Shaping a minibinder for the small subunit of acetolactate synthase

A leucine on a helix, close to a stretch of beta strand, is the landmark of this site on the small subunit of bacterial acetolactate synthase. The binder is a miniprotein of 65 residues. All structures and binding effects described here are computed, not measured.

Target sequence: MLEKHTLIITVLNSSGVLARISGLLSQRGYNIESVIGAPTENPNIYKISLVVSGTEEHIEQITKQLNKLIDTIRVTDISHKDNYIVREYIILKLEVKEKNRSDFFNLARVFKANLIDVAMDHVILELAGSPRKIDRFIEMVHSYGIQEYIRSGEFAMAEYQTPKKGDNKNGD

Starting binder: SRIKYFLGLQIQDKNGDLWFRLIIFYEDPVDVDPEEWESEYVSADDIQVENDGDKVEVRIPLRKD

Each step edits the current lead, meaning the best design so far. At first that is the starting binder, which has no dependable placement on the target.

How is predicted binding affected by Asp65→Asn, at the binder's last residue, whose contacts are unknown?

Result: Negatively, and the starting binder stays the lead. The edit removes a negative charge, but with neither design placed reliably, no contact explains the decline.

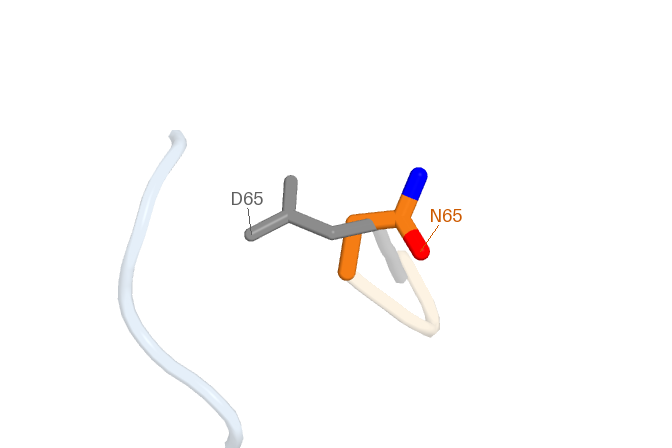
Asp65→Asn, with the old side chain gray and the new one orange; target residues, blue in these close-ups, are too distant to appear here. Each close-up shows one of several predicted models, with close polar atoms joined by dashes; the text counts only contacts that most of the models share.

If the Arg2→Trp variant were made, changing a binder loop residue with no known partner, would it lose grip on the target?

Result: Yes, its predicted grip loosens. The position of the binder remains uncertain, so the cost of trading a charge for a large ring goes unexplained.

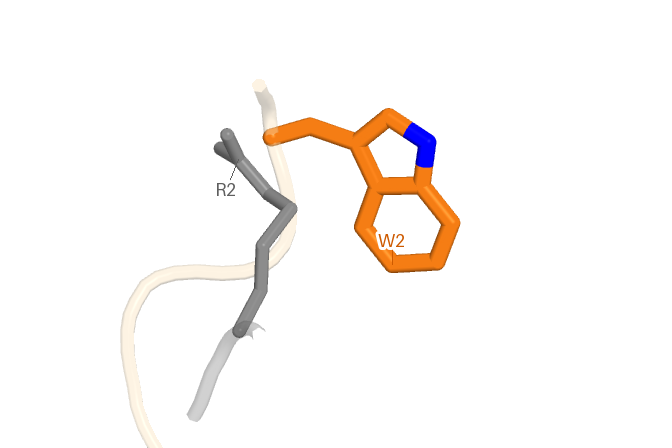
Arg2→Trp, with no target residue near enough to draw.

Would you expect Leu9→Ser to loosen the binder's hold, given that this leucine lies in its first strand and has no established contacts?

Result: No, the modelled hold tightens greatly, and this variant becomes the current lead. The binder now takes a definite position, with Ser9 just brushing target Ile32 and Glu33. Since serine contributes so little contact, a plausible reading is that the bulkier leucine keeps the binder's strand from settling against the target's.

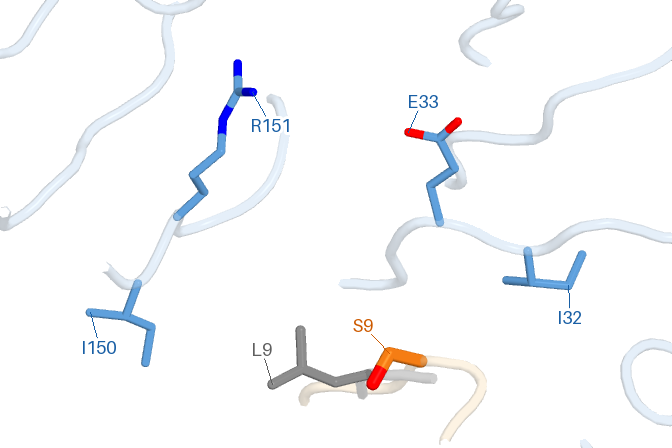
Leu9→Ser beside target Ile32, Glu33, Ile150 and Arg151.

Is Tyr41→Trp an upgrade over the current lead, where this loop tyrosine rests against target Gly23, Leu24 and Gln27?

Result: No, it is predicted to be a large downgrade. The binder no longer docks convincingly. A glycine leaves a shallow spot on a helix where a flat ring can lie, and tryptophan's double ring may be too large for this one.

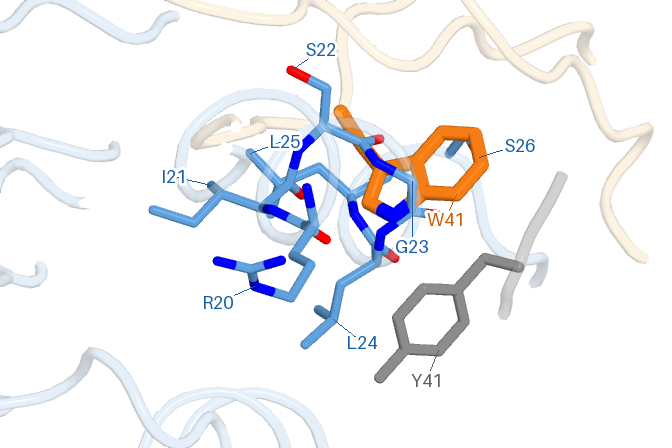
Tyr41→Trp, overlaid on the earlier pose, along target Arg20 to Ser26.

What is the expected outcome of Phe6→Trp with Leu22→Phe? In the binder's first strand, Phe6 contacts target Leu18, Gly37, Tyr46 and Ile48 and shares a backbone hydrogen bond with Gly37. In its second strand, Leu22 also meets target Leu18.

Result: Binding is likely much impaired. Trp6 keeps the backbone bond but exchanges target Tyr46 for Val35 and Ile36, while Phe22 adds target Ser22 and Val35. Binder Phe20, Trp37 and Ile60 each lose a contact with the target helix, suggesting that the combined bulk pushes neighbours away.

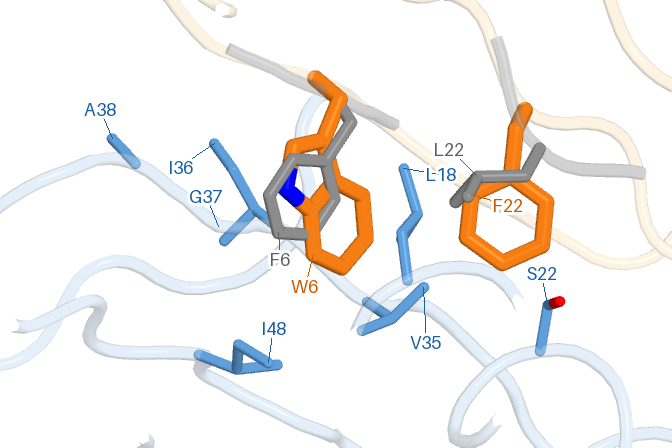
Phe6→Trp and Leu22→Phe among target Leu18, Ser22, Val35, Ile36, Gly37 and Ile48.

Does binding get worse or better with Ser39→Glu and Tyr41→Asn? Binder Ser39, in a loop, grazes target Ala19, Arg20 and Gly23, while Tyr41 covers target Gly23, Leu24 and Gln27.

Result: Much worse, by the prediction. Glu39 finds no lasting partner, and Asn41 only skims target Ala19. The binder shifts, its Trp37 leaving target Ala19 and Ser22 as its Gln10 picks up target Asn31 and Glu33. Losing the ring may release the helix, though the two edits cannot be separated.

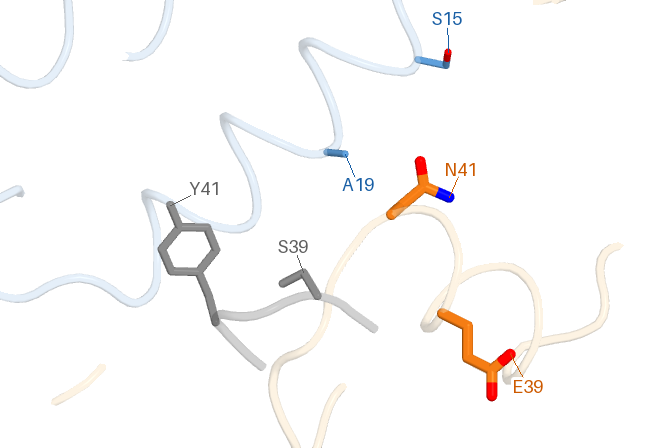
Ser39→Glu and Tyr41→Asn, with the old binder overlaid on the new pose, near target Ser15 and Ala19.

How is modelled binding affected by Ile3→Phe with Ile60→Ser? Binder Ile3, in a loop, lightly meets target Leu18, Pro39 and Tyr46, and Ile60, in the fourth strand, presses on target Ser22 and Ser26.

Result: Very negatively. No reliable complex emerges. Small, polar serine probably takes away packing against the helix, but the new phenylalanine could share the blame.

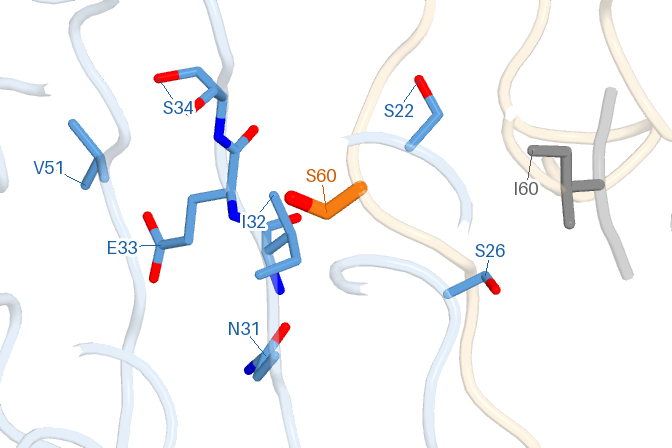
Ile60→Ser, overlaid on the earlier pose, near target Ser22, Ser26 and Ile32.

Would the binder lose grip with Ile60→His alone, replacing that same contact with target Ser22 and Ser26?

Result: Yes, its predicted grip loosens sharply. Again it cannot be placed with confidence, and this time position 60 alone is responsible. Although both target partners are serines, the spot seems to suit a branched hydrocarbon better than a polar ring.

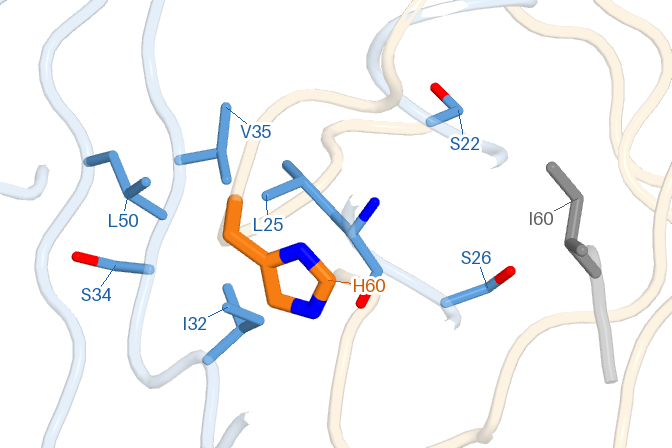
Ile60→His, overlaid on the earlier pose, near target Ser22, Leu25, Ser26 and Ile32.

Would you expect Asp65→Glu to loosen the hold, where the binder's terminal aspartate just reaches target Arg28?

Result: No, the computed hold is about unchanged, and the edit is not kept. Glutamate makes the same faint contact with the same charge, so its extra length apparently adds little.

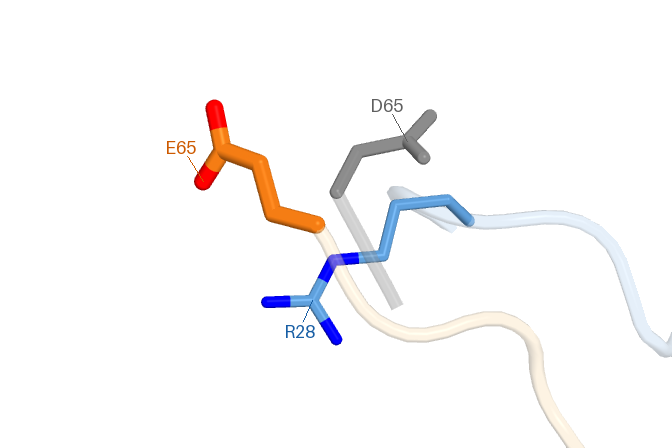
Asp65→Glu beside target Arg28.

Is Leu7→Lys with Leu22→Ile an upgrade, given that these binder strand leucines lean on target Ile36 and Leu18, respectively?

Result: No, it is predicted to be a sideways move, and the lead stands. Both contacts survive, and Lys7 adds a hydrogen bond to the backbone of target Arg151. Binder Tyr5 gains target Ile36 and a bond to the Ser152 backbone, while target Tyr46 passes from binder Phe6 to Ile3. Lysine's long hydrocarbon stem probably substitutes for leucine.

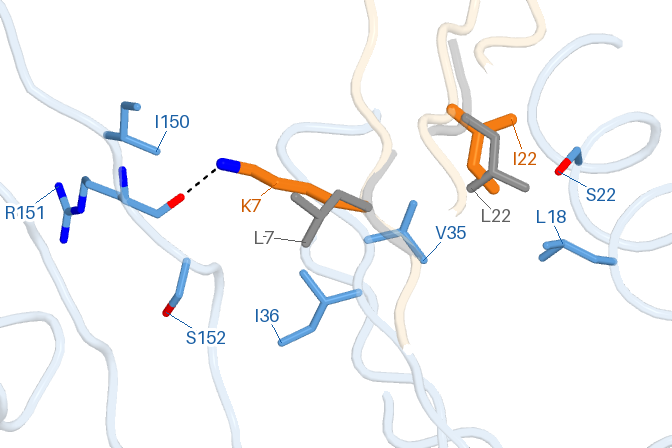
Leu7→Lys and Leu22→Ile with target Leu18, Ile36, Arg151 and Ser152.

What is the expected outcome of Gly8→Val, at a first-strand glycine whose backbone hydrogen bonds to that of target Val35?

Result: Binding is likely far weaker than the current lead's. Val8 packs against target Val35, and some contacts appear near the binder's N terminus. However, the hydrogen bond from binder Phe6 to target Gly37 goes, as does one from binder Gln10 to target Ile32, and binder Leu7 leaves target Ile36. The added side chain seems to pry the paired strands apart.

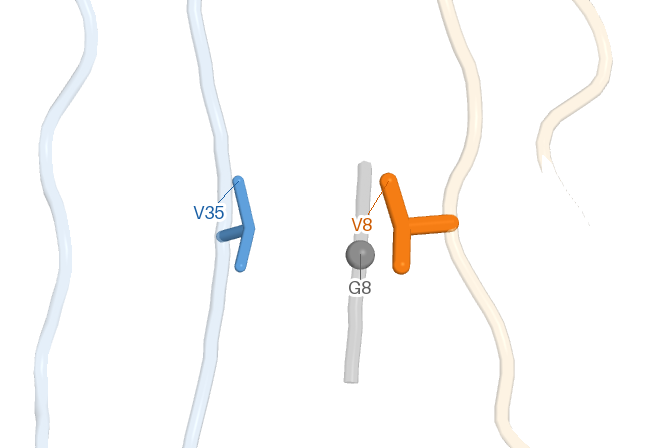
Gly8→Val beside target Val35.

Does binding get worse or better with Lys4→Gly, at a first-strand lysine in glancing contact with target Ala38 and Pro39?

Result: Far worse, as modelled, and the binder has no settled position. Such slight contacts hardly explain this. Glycine's flexibility may destabilize the strand.

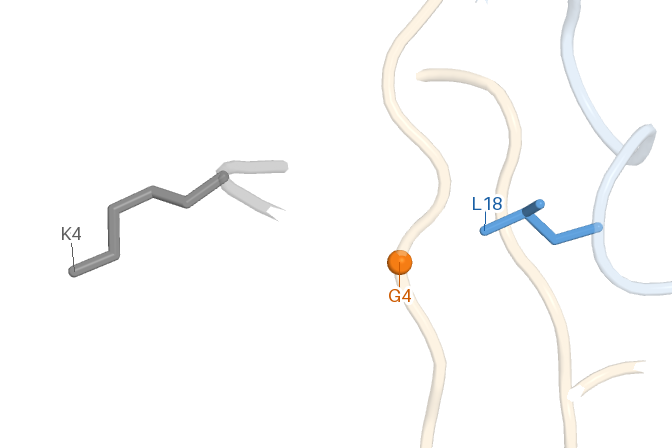
Lys4→Gly, overlaid on the earlier pose, near target Leu18.

How is predicted binding affected by Leu7→Asp with Glu36→Leu? Binder Leu7 lies on target Ile36, and binder Glu36, in a loop, scarcely reaches target Ala19.

Result: Very negatively. Both replacements keep those contacts and some packing is added elsewhere, but binder Arg63 loses its backbone hydrogen bond to target Ser26. Aspartate forms strands poorly and holds its charge close to the greasy target Ile36, which may matter, though neither edit is tested alone.

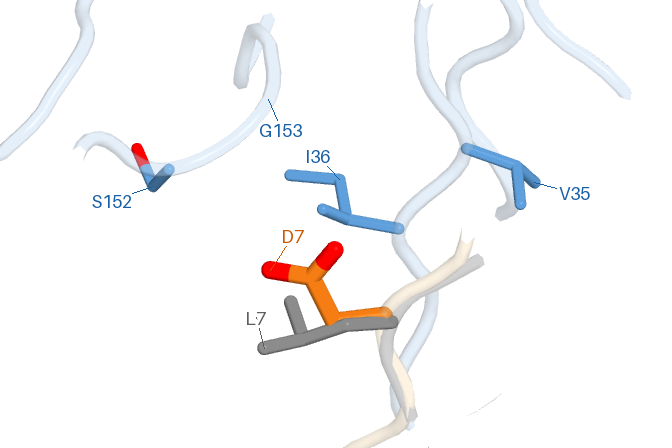
Leu7→Asp near target Val35, Ile36, Ser152 and Gly153.

If the Phe6→His variant were made, changing the ring seated among target Leu18, Gly37, Tyr46 and Ile48, would it lose grip?

Result: Yes, its grip is expected to loosen greatly. His6 retains those neighbours and adds hydrogen bonds to target Tyr46 and the Val35 backbone. Yet binder Leu22 leaves target Leu18, and binder Tyr41 leaves target Gly23 and Leu24. The new polar bonds apparently cannot repay the lost packing on the helix.

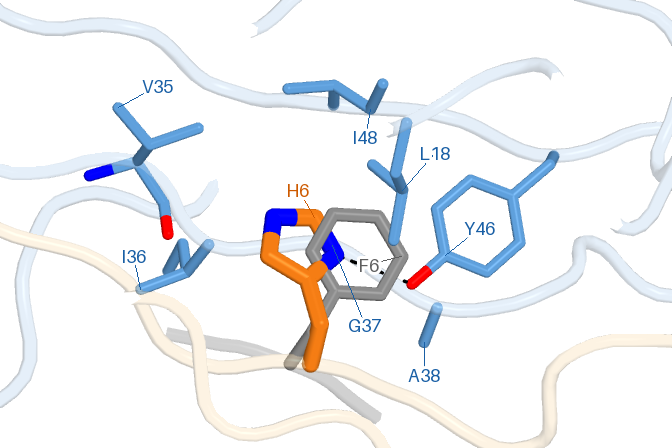
Phe6→His among target Leu18, Val35, Gly37, Tyr46 and Ile48.

Would you expect Ile24→Arg with Tyr41→Arg to loosen the hold? Binder Ile24, in the second strand, brushes target Leu18, and Tyr41 sits on target Gly23, Leu24 and Gln27.

Result: Yes, the modelled hold loosens severely, leaving no trustworthy placement. A charge near the target's leucine, the loss of the binder's ring, or both could be responsible.

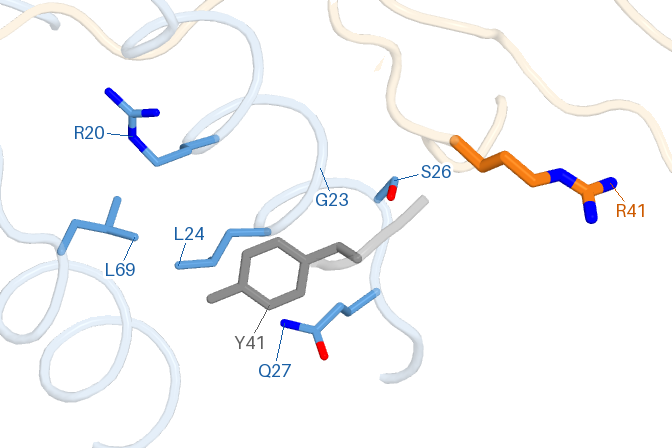
Tyr41→Arg, overlaid on the earlier pose, near target Arg20, Gly23, Leu24 and Gln27.

Is Tyr5→Leu with Arg63→Met an upgrade? Binder Tyr5, in the first strand, contacts target Ala38, and Arg63, in the closing loop, shares a backbone hydrogen bond with target Ser26.

Result: No, predicted binding moves sideways, so neither edit is kept. Leu5 rests on target Ile36 instead, while Met63 preserves the bond and adds packing on target Gln27 and Arg28. Both edits may be tolerated, or their effects may cancel.

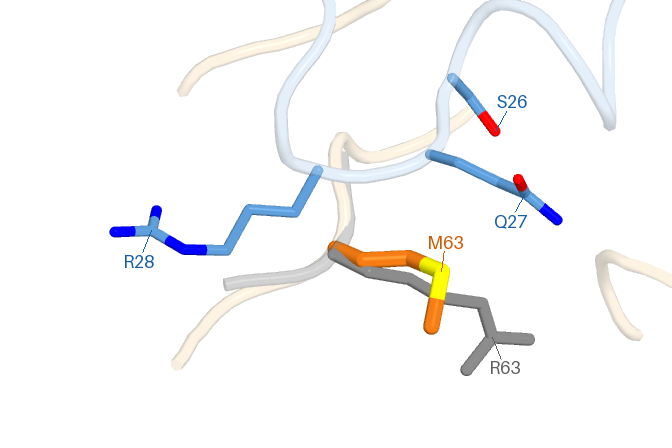
Arg63→Met beside target Ser26, Gln27 and Arg28.

What is the expected outcome of Leu7→Val, which shortens the side chain lying on target Ile36?

Result: Binding is likely comparable, and the lead keeps its leucine. Valine still reaches target Ile36 and suits a strand, so a modest hydrocarbon surface seems sufficient here.

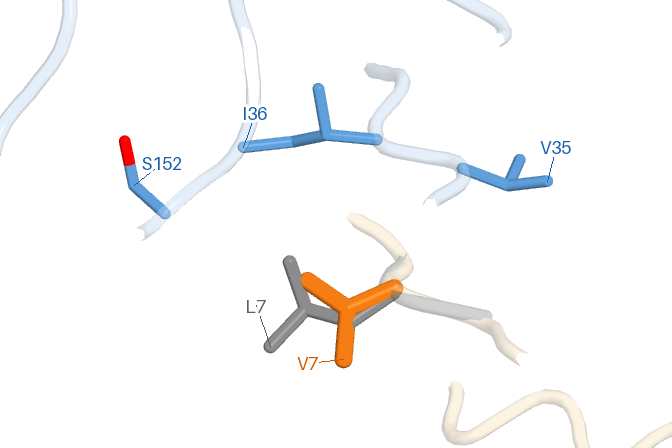
Leu7→Val near target Val35, Ile36 and Ser152.

Does binding get worse or better with Leu62→Met and Arg63→Gln? Both binder loop residues meet target Ser26, the leucine by packing and the arginine through its backbone.

Result: Better, by the prediction, and both edits join Ser9 in the current lead. Met62 stays against target Ser26, while Gln63 keeps the backbone bond and adds packing on target Gln27 and Arg28. Removing a positive charge beside Arg28 may help. However, Met63 does that too, with the same contacts and no net gain in its variant, so the credit stays with the pair.

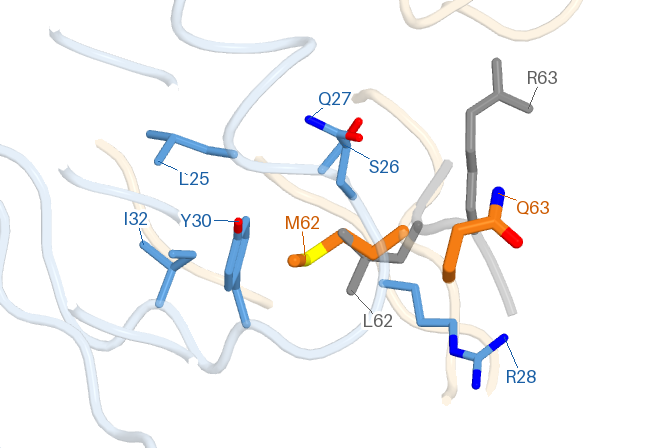
Leu62→Met and Arg63→Gln near target Leu25, Ser26, Gln27 and Arg28.

How is computed binding affected by Tyr41→Asp with Asp65→Asn? Binder Tyr41 still covers target Gly23, Leu24 and Gln27, and Asp65 now grazes target Arg28 and Gly29.

Result: Negatively, so the lead is unchanged. Asp41 hydrogen bonds to target Gln27 but gives up the ring's packing, and Asn65 keeps only a faint touch on target Gly29. Both may contribute, since Asp65→Asn alone also sets back the starting binder.

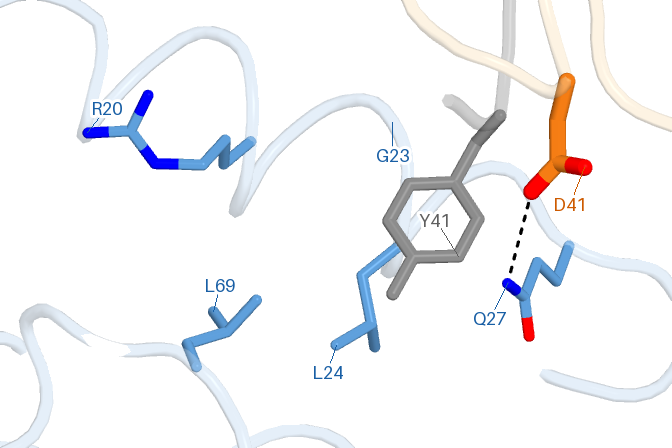
Tyr41→Asp near target Gly23, Leu24, Gln27 and Leu69.

The best design overall carries Leu9→Ser, Leu62→Met and Arg63→Gln. It has a confidently modelled interface and is predicted to bind far better than the starting binder.

Final binder: SRIKYFLGSQIQDKNGDLWFRLIIFYEDPVDVDPEEWESEYVSADDIQVENDGDKVEVRIPMQKD

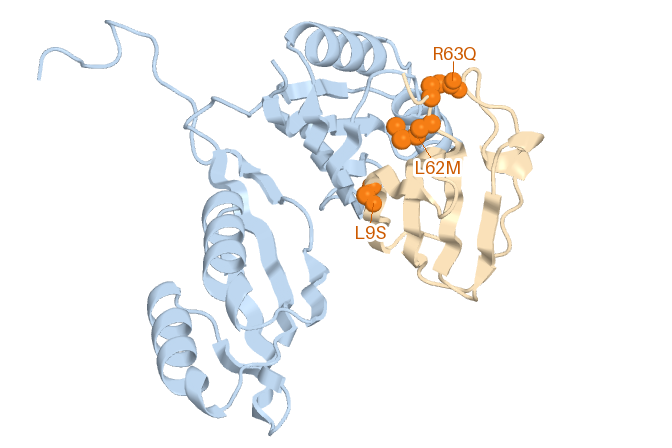
The final complex, with the target pale blue, the binder pale orange, and binder Ser9, Met62 and Gln63 as orange spheres.

What does this target want from a binder? The predictions favor a strand paired closely with the target's own, with backbone hydrogen bonds from binder Phe6, Gly8 and Gln10 to target Gly37, Val35 and Ile32. On that binder strand they favor phenylalanine at 6, glycine at 8 and a small serine at 9. Position 7 is more forgiving, accepting leucine, valine or lysine against target Ile36.

They also favor nonpolar and aromatic cover for the target helix: binder Leu22 and Trp37 on target Leu18, binder Phe20 and Ile60 around target Ser22, and binder Tyr41 over target Gly23 and Leu24. Where that helix ends, binder Met62 and Gln63 together suit target Ser26 to Arg28, followed by an acidic residue at binder position 65.

The predictions argue against bulk at binder positions 8 and 9, glycine at 4, and polar side chains at 6 or 60, and every variant that replaces Tyr41 fares worse. They do not reward added contacts that come at the expense of strand pairing or cover for the helix.